# Designing a minibinder for a DUF2383 domain-containing protein

A glycine, the one residue with no side chain, sits amid the hydrophobic and positively charged residues of a helical site on the target, a DUF2383 domain-containing protein from Chondromyces. The binder is a 70-residue minibinder with three helices. All structures and binding outcomes here are computed rather than measured.

Target sequence, possibly a single domain of the protein: MAIMGNDKTVIDLLNELIELEYEAIEAYEAAVGRVEESRDRARIQGFLGEHLRQVRELCALVRQLGGEPASASDLKQMLKRGKVVIVGLFGDRPVLEAMKVNEAESERLHERIAARPGLPDAVRLVLRKHLATEHRHHDWIVDRLDAGAGLLRL

Starting binder: SEEEEAKALLARYERIADMGEAADDEEDYAEVKDALEDFLEDLQEFLEGDNSSVPPNILAVLKILLNIFQ

Co-folded model of the target and the binder:
Amino acid sequence: MAIMGNDKTVIDLLNELIELEYEAIEAYEAAVGRVEESRDRARIQGFLGEHLRQVRELCALVRQLGGEPASASDLKQMLKRGKVVIVGLFGDRPVLEAMKVNEAESERLHERIAARPGLPDAVRLVLRKHLATEHRHHDWIVDRLDAGAGLLRL
Amino acid sequence: SEEEEAKALLARYERIADMGEAADDEEDYAEVKDALEDFLEDLQEFLEGDNSSVPPNILAVLKILLNIFQ
């Protein structure tokens, strides 16, 4: 049975998103191990948990559509995690900047998929839920970065 | 010194990660894998030795790097 046409399928796009989410998870795991301020670390641990839930939900959608979810064990992903850990040696700010970049990449792909005509409503609703969560993450990260920038101003 | 050796290990890892980011074909991935395996062997030997003079934050990062690939 032909489920979809020749362009990128919903399954293929969800798997691209799963791969990006695994990259974000690696960055968050590195951030939890590096960030020294205990309240910030606790908040970042919460964000990590929310990204782990997002991946589980995306994998479930892929399976419901009859696909195979992307896996987490990619050499490039593991090497990237180590780079984020090393960046943390230079303070919490570079770690927060890396997390901000990862959130922006994930948000952009979620938005692009959610905007597709003909997307099943159940998929669109999950993606909108994830976008709301990522907006909260992004806002917190920006606020923390702005607080540090305010301390550096004359 | 042990601190200089630790920093050299960090720099070596960053070069390997850059190779991985640039990797495009099976030959590239094999080269990255070989370099990573050599690095992890040297890292494990370093961590098993006397590293008491290494700053704690650098030592912690080196330990995390080893754990990522186990």

Each step makes one change to the baseline, the best binder so far, and is compared with it.

## I to Y at position 16

Problem: What happens when I changes to Y at position 16, in the binder's first helix?

Solution: Computed binding holds steady, and the baseline stays. Either side chain only grazes target L79, so the ring seems to add little. Binder Y29 gains a hydrogen bond to target K76, with no evident benefit.

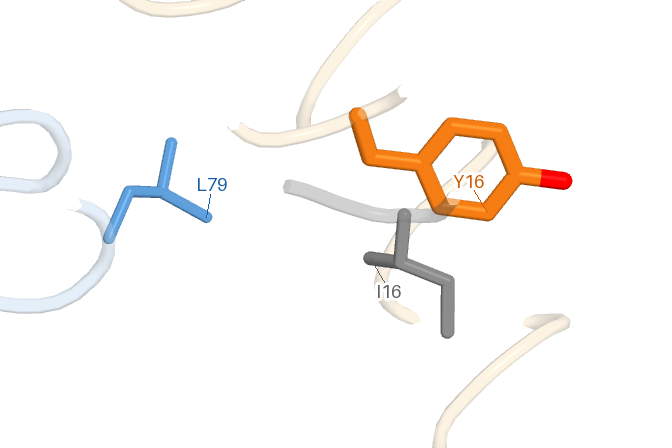
I to Y at position 16, with the old side chain in gray, the new one in orange and target L79 in blue. Here and below, any dashes link polar atoms that lie close in one sampled model; the text goes by what most predictions agree on, which may be fewer bonds.

## Y to W at position 13

Problem: How does Y to W at position 13, in the same helix, fare?

Solution: Computed binding goes down sharply, so Y13 stays. The tyrosine hydrogen-bonds to the backbone of target L79 and lies against L79, G82, K83 and I86. With tryptophan, the binder cannot be placed reliably. The larger ring, which lacks the hydroxyl, may be unable to reproduce that fit.

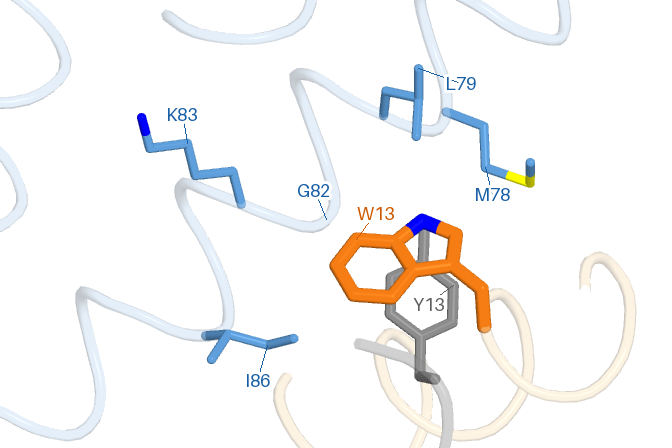
Y to W at position 13, with target M78, L79, G82, K83 and I86.

## I to V at position 68

Problem: What follows from I to V at position 68, in the third helix?

Solution: The change is expected to reduce affinity and is dropped. Binder I68 rests on target M78 and R81. The variant's position is uncertain, but valine, one carbon smaller, plausibly covers that surface less well.

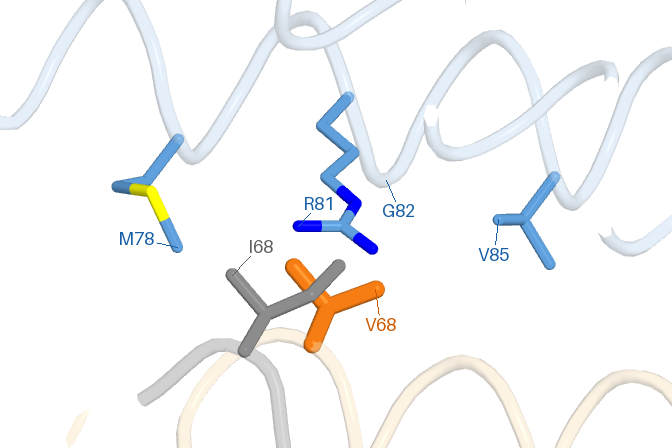
I to V at position 68, with target M78, R81, G82 and V85.

## V to I at position 32

Problem: What does V to I at position 32 do in the second helix?

Solution: Predicted affinity is about the same, and V32 remains. Both side chains contact target L75, so the extra carbon finds no new partner.

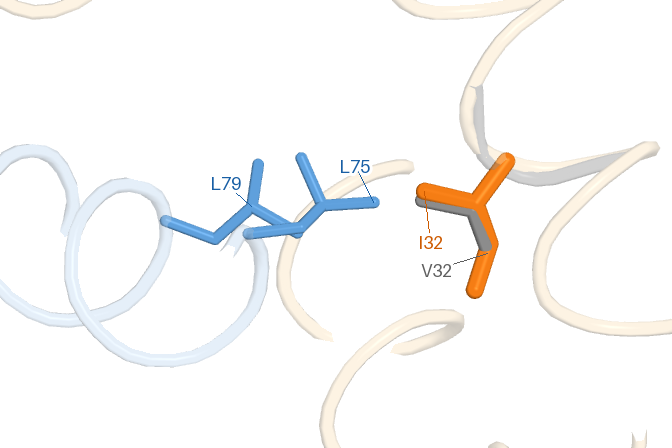
V to I at position 32, with target L75 and L79 and the old binder overlaid on the new pose.

## Y to E at position 29

Problem: How does the design respond to Y to E at position 29, also in the second helix?

Solution: Computed binding hardly moves, leaving the baseline as it is. Binder Y29 leans on target K76, whereas glutamate only brushes target L75. The ring's contact appears dispensable.

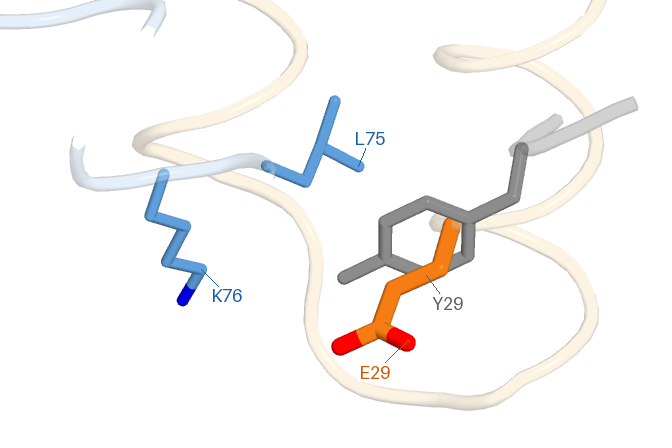
Y to E at position 29, with target L75 and K76.

## V to F at position 61

Problem: What is the effect of V to F at position 61, in the third helix?

Solution: Computed binding goes down, and V61 is retained. Valine nestles among target V85, I86 and L89. No dependable arrangement emerges with phenylalanine, whose ring may be too bulky for this hydrophobic patch.

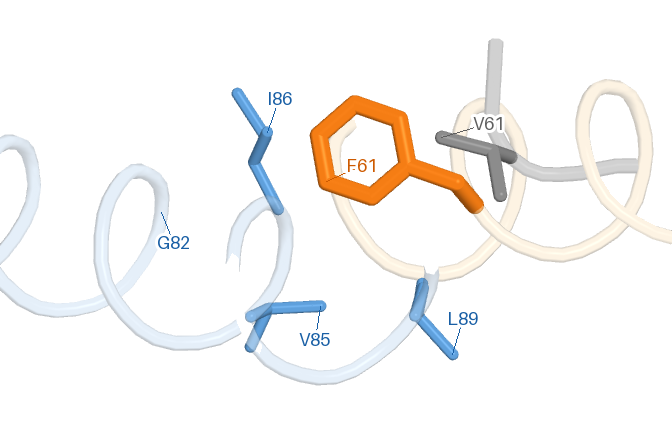
V to F at position 61, with target G82, V85, I86 and L89.

## Y to T at position 13

Problem: Back in the first helix, what comes of Y to T at position 13?

Solution: This step is expected to reduce affinity and is set aside. The variant's contacts are uncertain. Threonine has a hydroxyl, but is probably too short to reach the backbone of target L79 or cover G82 as tyrosine does.

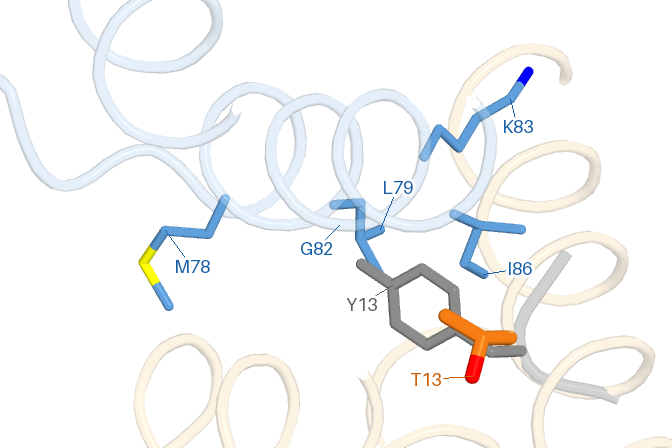
Y to T at position 13, overlaid on the earlier design's pose, with target M78, L79, G82, K83 and I86.

## S to G at position 1

Problem: What does S to G at position 1, in the binder's opening loop, do?

Solution: Computed binding stays level, and S1 remains. Neither residue has a lasting contact with the target, which likely explains the indifference.

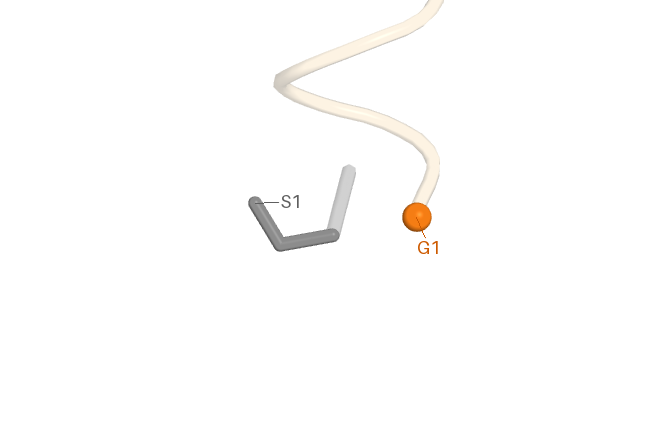
S to G at position 1, with no target residue near enough to draw.

## L to M at position 65

Problem: How does L to M at position 65, in the third helix, turn out?

Solution: Computed binding goes down, so the baseline keeps L65. Leucine sits against target G82 and I86, while the methionine variant has no trustworthy placement. A flexible, unbranched chain may fill the space over the glycine less snugly.

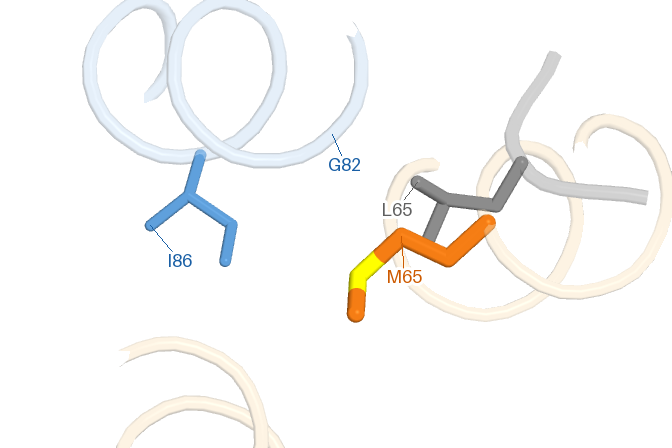
L to M at position 65, with target G82 and I86.

## Y to K at position 13

Problem: What happens with Y to K at position 13, in the first helix?

Solution: Lysine is expected to reduce affinity greatly and is discarded. The model cannot settle where this binder sits. Losing tyrosine's ring and its hydrogen bond to target L79 probably hurts, and a positive charge near target K83 may add to the cost.

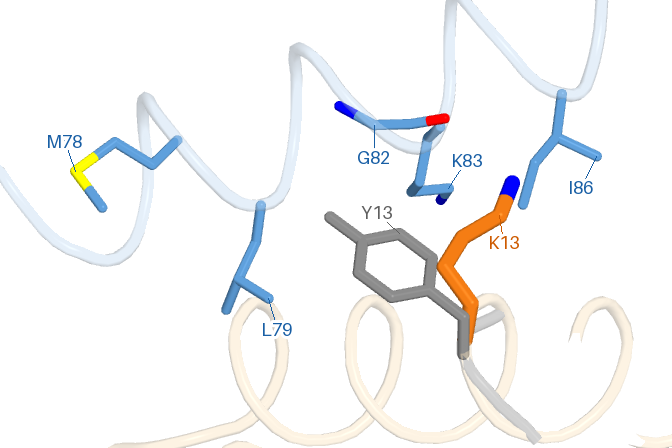
Y to K at position 13, overlaid on the earlier design's pose, with target M78, L79, G82, K83 and I86.

## I to E at position 64

Problem: What results from I to E at position 64, in the third helix?

Solution: Computed binding goes up, and E64 enters the baseline. Isoleucine contacts target V85. Glutamate preserves that contact and adds a salt bridge with target R34. The gain likely comes from pairing opposite charges while the side chain's carbons still cover the valine.

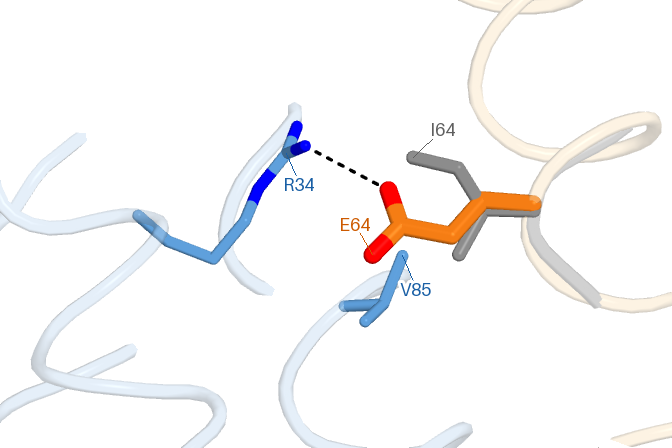
I to E at position 64, with target R34 and V85 and the old binder overlaid on the new pose.

## Y to F at position 29

Problem: How does Y to F at position 29, in the second helix, compare with the new baseline?

Solution: Predicted affinity is essentially unchanged, and Y29 stays. Either ring rests against target K76, suggesting that the hydroxyl contributes little here.

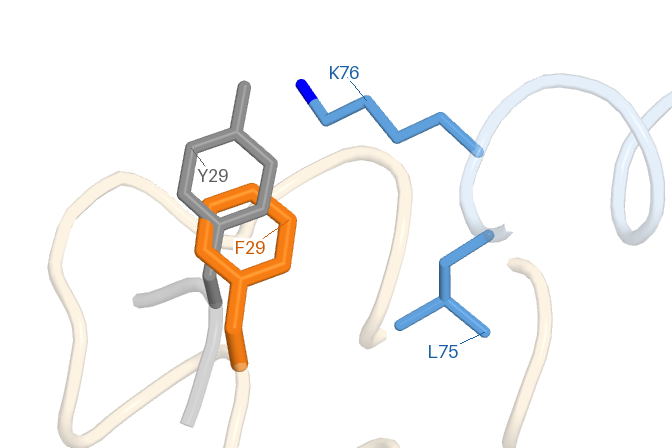
Y to F at position 29, with target L75 and K76.

## K to R at position 33

Problem: One turn further along, what does K to R at position 33 do?

Solution: The step leaves computed binding about where it is and is not kept. Lysine skims target L75, and arginine makes no consistent contact, so this position seems peripheral.

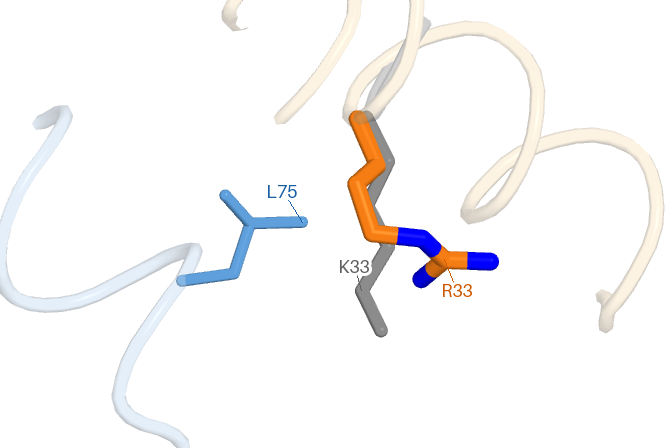
K to R at position 33, with target L75.

## L to F at position 36

Problem: What follows from L to F at position 36, in the second helix?

Solution: The change is expected to enhance affinity, and F36 is carried forward. In the baseline, leucine scarcely reaches target L75 and L79, whereas phenylalanine presses against both. Binder I16 also comes to rest on target L79, while binder V32 loses its contact with target L75. The larger ring plausibly fills a hydrophobic gap.

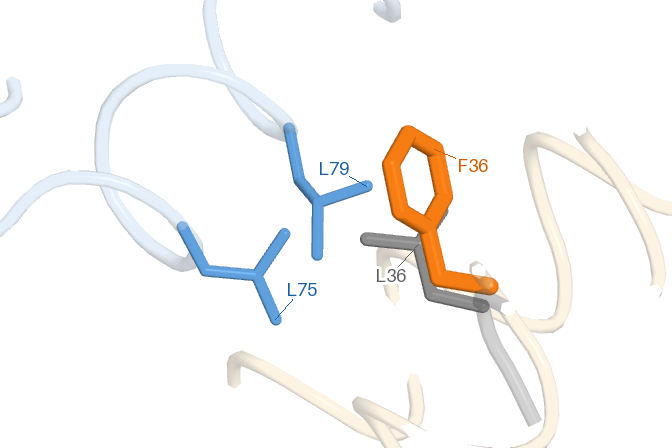
L to F at position 36, with target L75 and L79.

## F to H at position 69

Problem: How does F to H at position 69, near the end of the third helix, fare?

Solution: Computed binding goes up, so H69 joins the baseline. Phenylalanine touches target L75, M78 and L79, and histidine keeps only M78 and L79. Binder Y13 also loses contact with target K83. These contacts do not explain the gain.

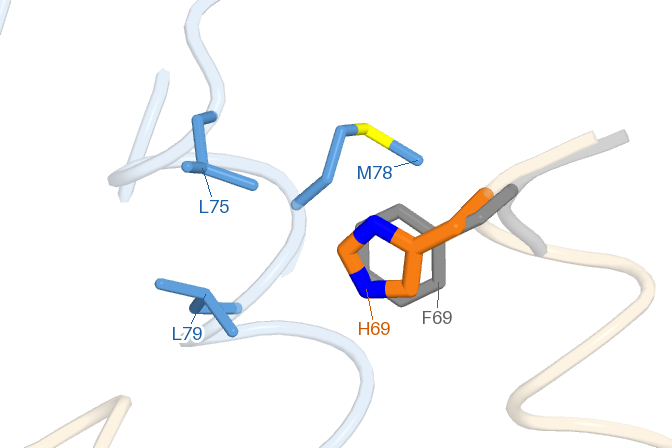
F to H at position 69, with target L75, M78 and L79.

## L to W at position 65

Problem: What is the effect of L to W at position 65, in the same helix?

Solution: Computed binding goes down steeply, and the change is dropped. Leucine fits against target G82 and I86, but the tryptophan variant yields no reliable complex. So close to the target's backbone, its double ring may force the helices apart.

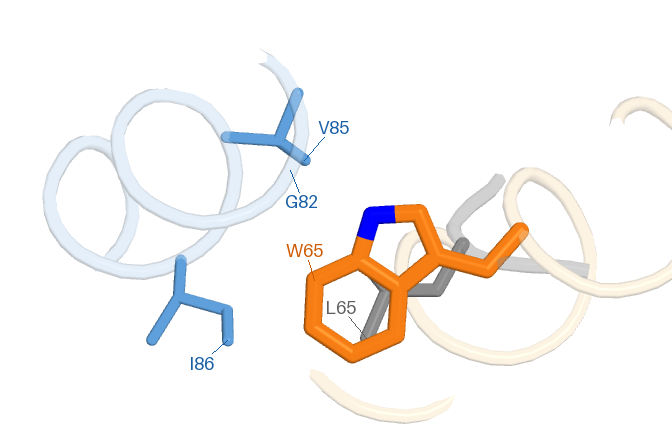
L to W at position 65, overlaid on the earlier design's pose, with target G82, V85 and I86.

## E to M at position 14

Problem: What comes of E to M at position 14, in the first helix?

Solution: Methionine is expected to enhance affinity and becomes part of the baseline. Glutamate contacts target I86, while methionine lies against both I86 and K83. A nonpolar chain probably suits the isoleucine and the lysine's carbon stem better than a carboxylate does.

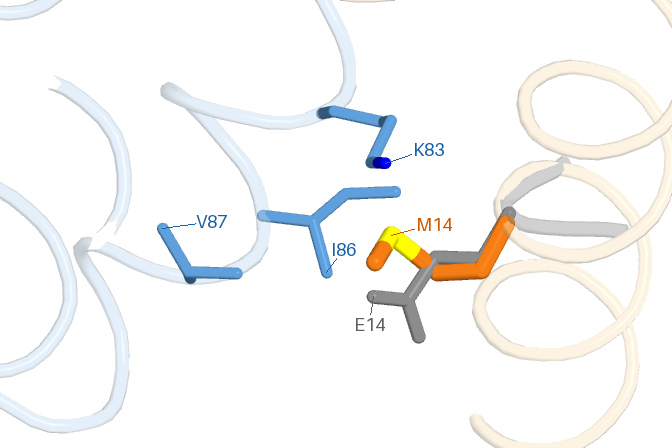
E to M at position 14, with target K83, I86 and V87.

## L to I at position 65

Problem: What does L to I at position 65, in the third helix, do?

Solution: Computed binding is much the same, and L65 stays. Isoleucine keeps the contact with target I86 but loses the one with G82. Given the results for methionine and tryptophan, a compact, branched side chain appears to be what counts.

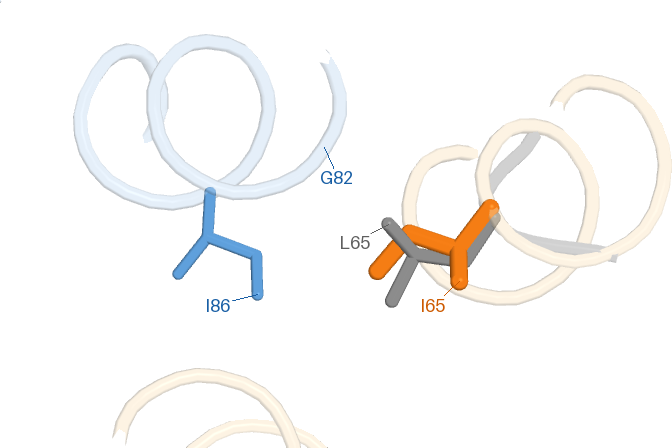
L to I at position 65, with target G82 and I86.

## The resulting design

The best design combines I to E at position 64, L to F at position 36, F to H at position 69 and E to M at position 14. Its computed binding is far above that of the starting binder, and its interface is predicted with confidence.

Final binder: SEEEEAKALLARYMRIADMGEAADDEEDYAEVKDAFEDFLEDLQEFLEGDNSSVPPNILAVLKELLNIHQ

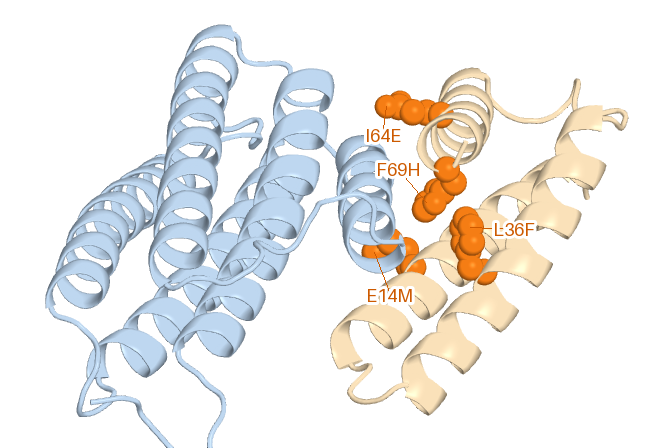
The whole final complex, with the target in pale blue, the binder in pale orange and side chains that differ from the start as orange spheres.

## What this target wants from a binder

The predictions favor a closely fitted, mostly hydrophobic face over target L79, G82, V85 and I86. Binder Y13 is central: in the final model it covers target G82 and hydrogen-bonds to the backbone of M78 and L79. On the binder's third helix, the favored residues are a small valine at 61, leucine or isoleucine at 65, and isoleucine at 68.

Around this core, the predictions favor binder F36 against target L75 and L79, and binder M14 against target K83 and I86. They also prefer histidine to phenylalanine at binder position 69, for unclear reasons. Acidic side chains suit places where they can pair with a positive charge, as binder E64 does with target R34. Binder D18 and E21 likewise pair with target K83, though no step tests them.

The changes tried at binder positions 1, 16, 29, 32 and 33 make little computed difference. The predictions argue against replacing binder Y13, putting large rings at 61 or 65, using methionine at 65, or shortening the side chain at 68.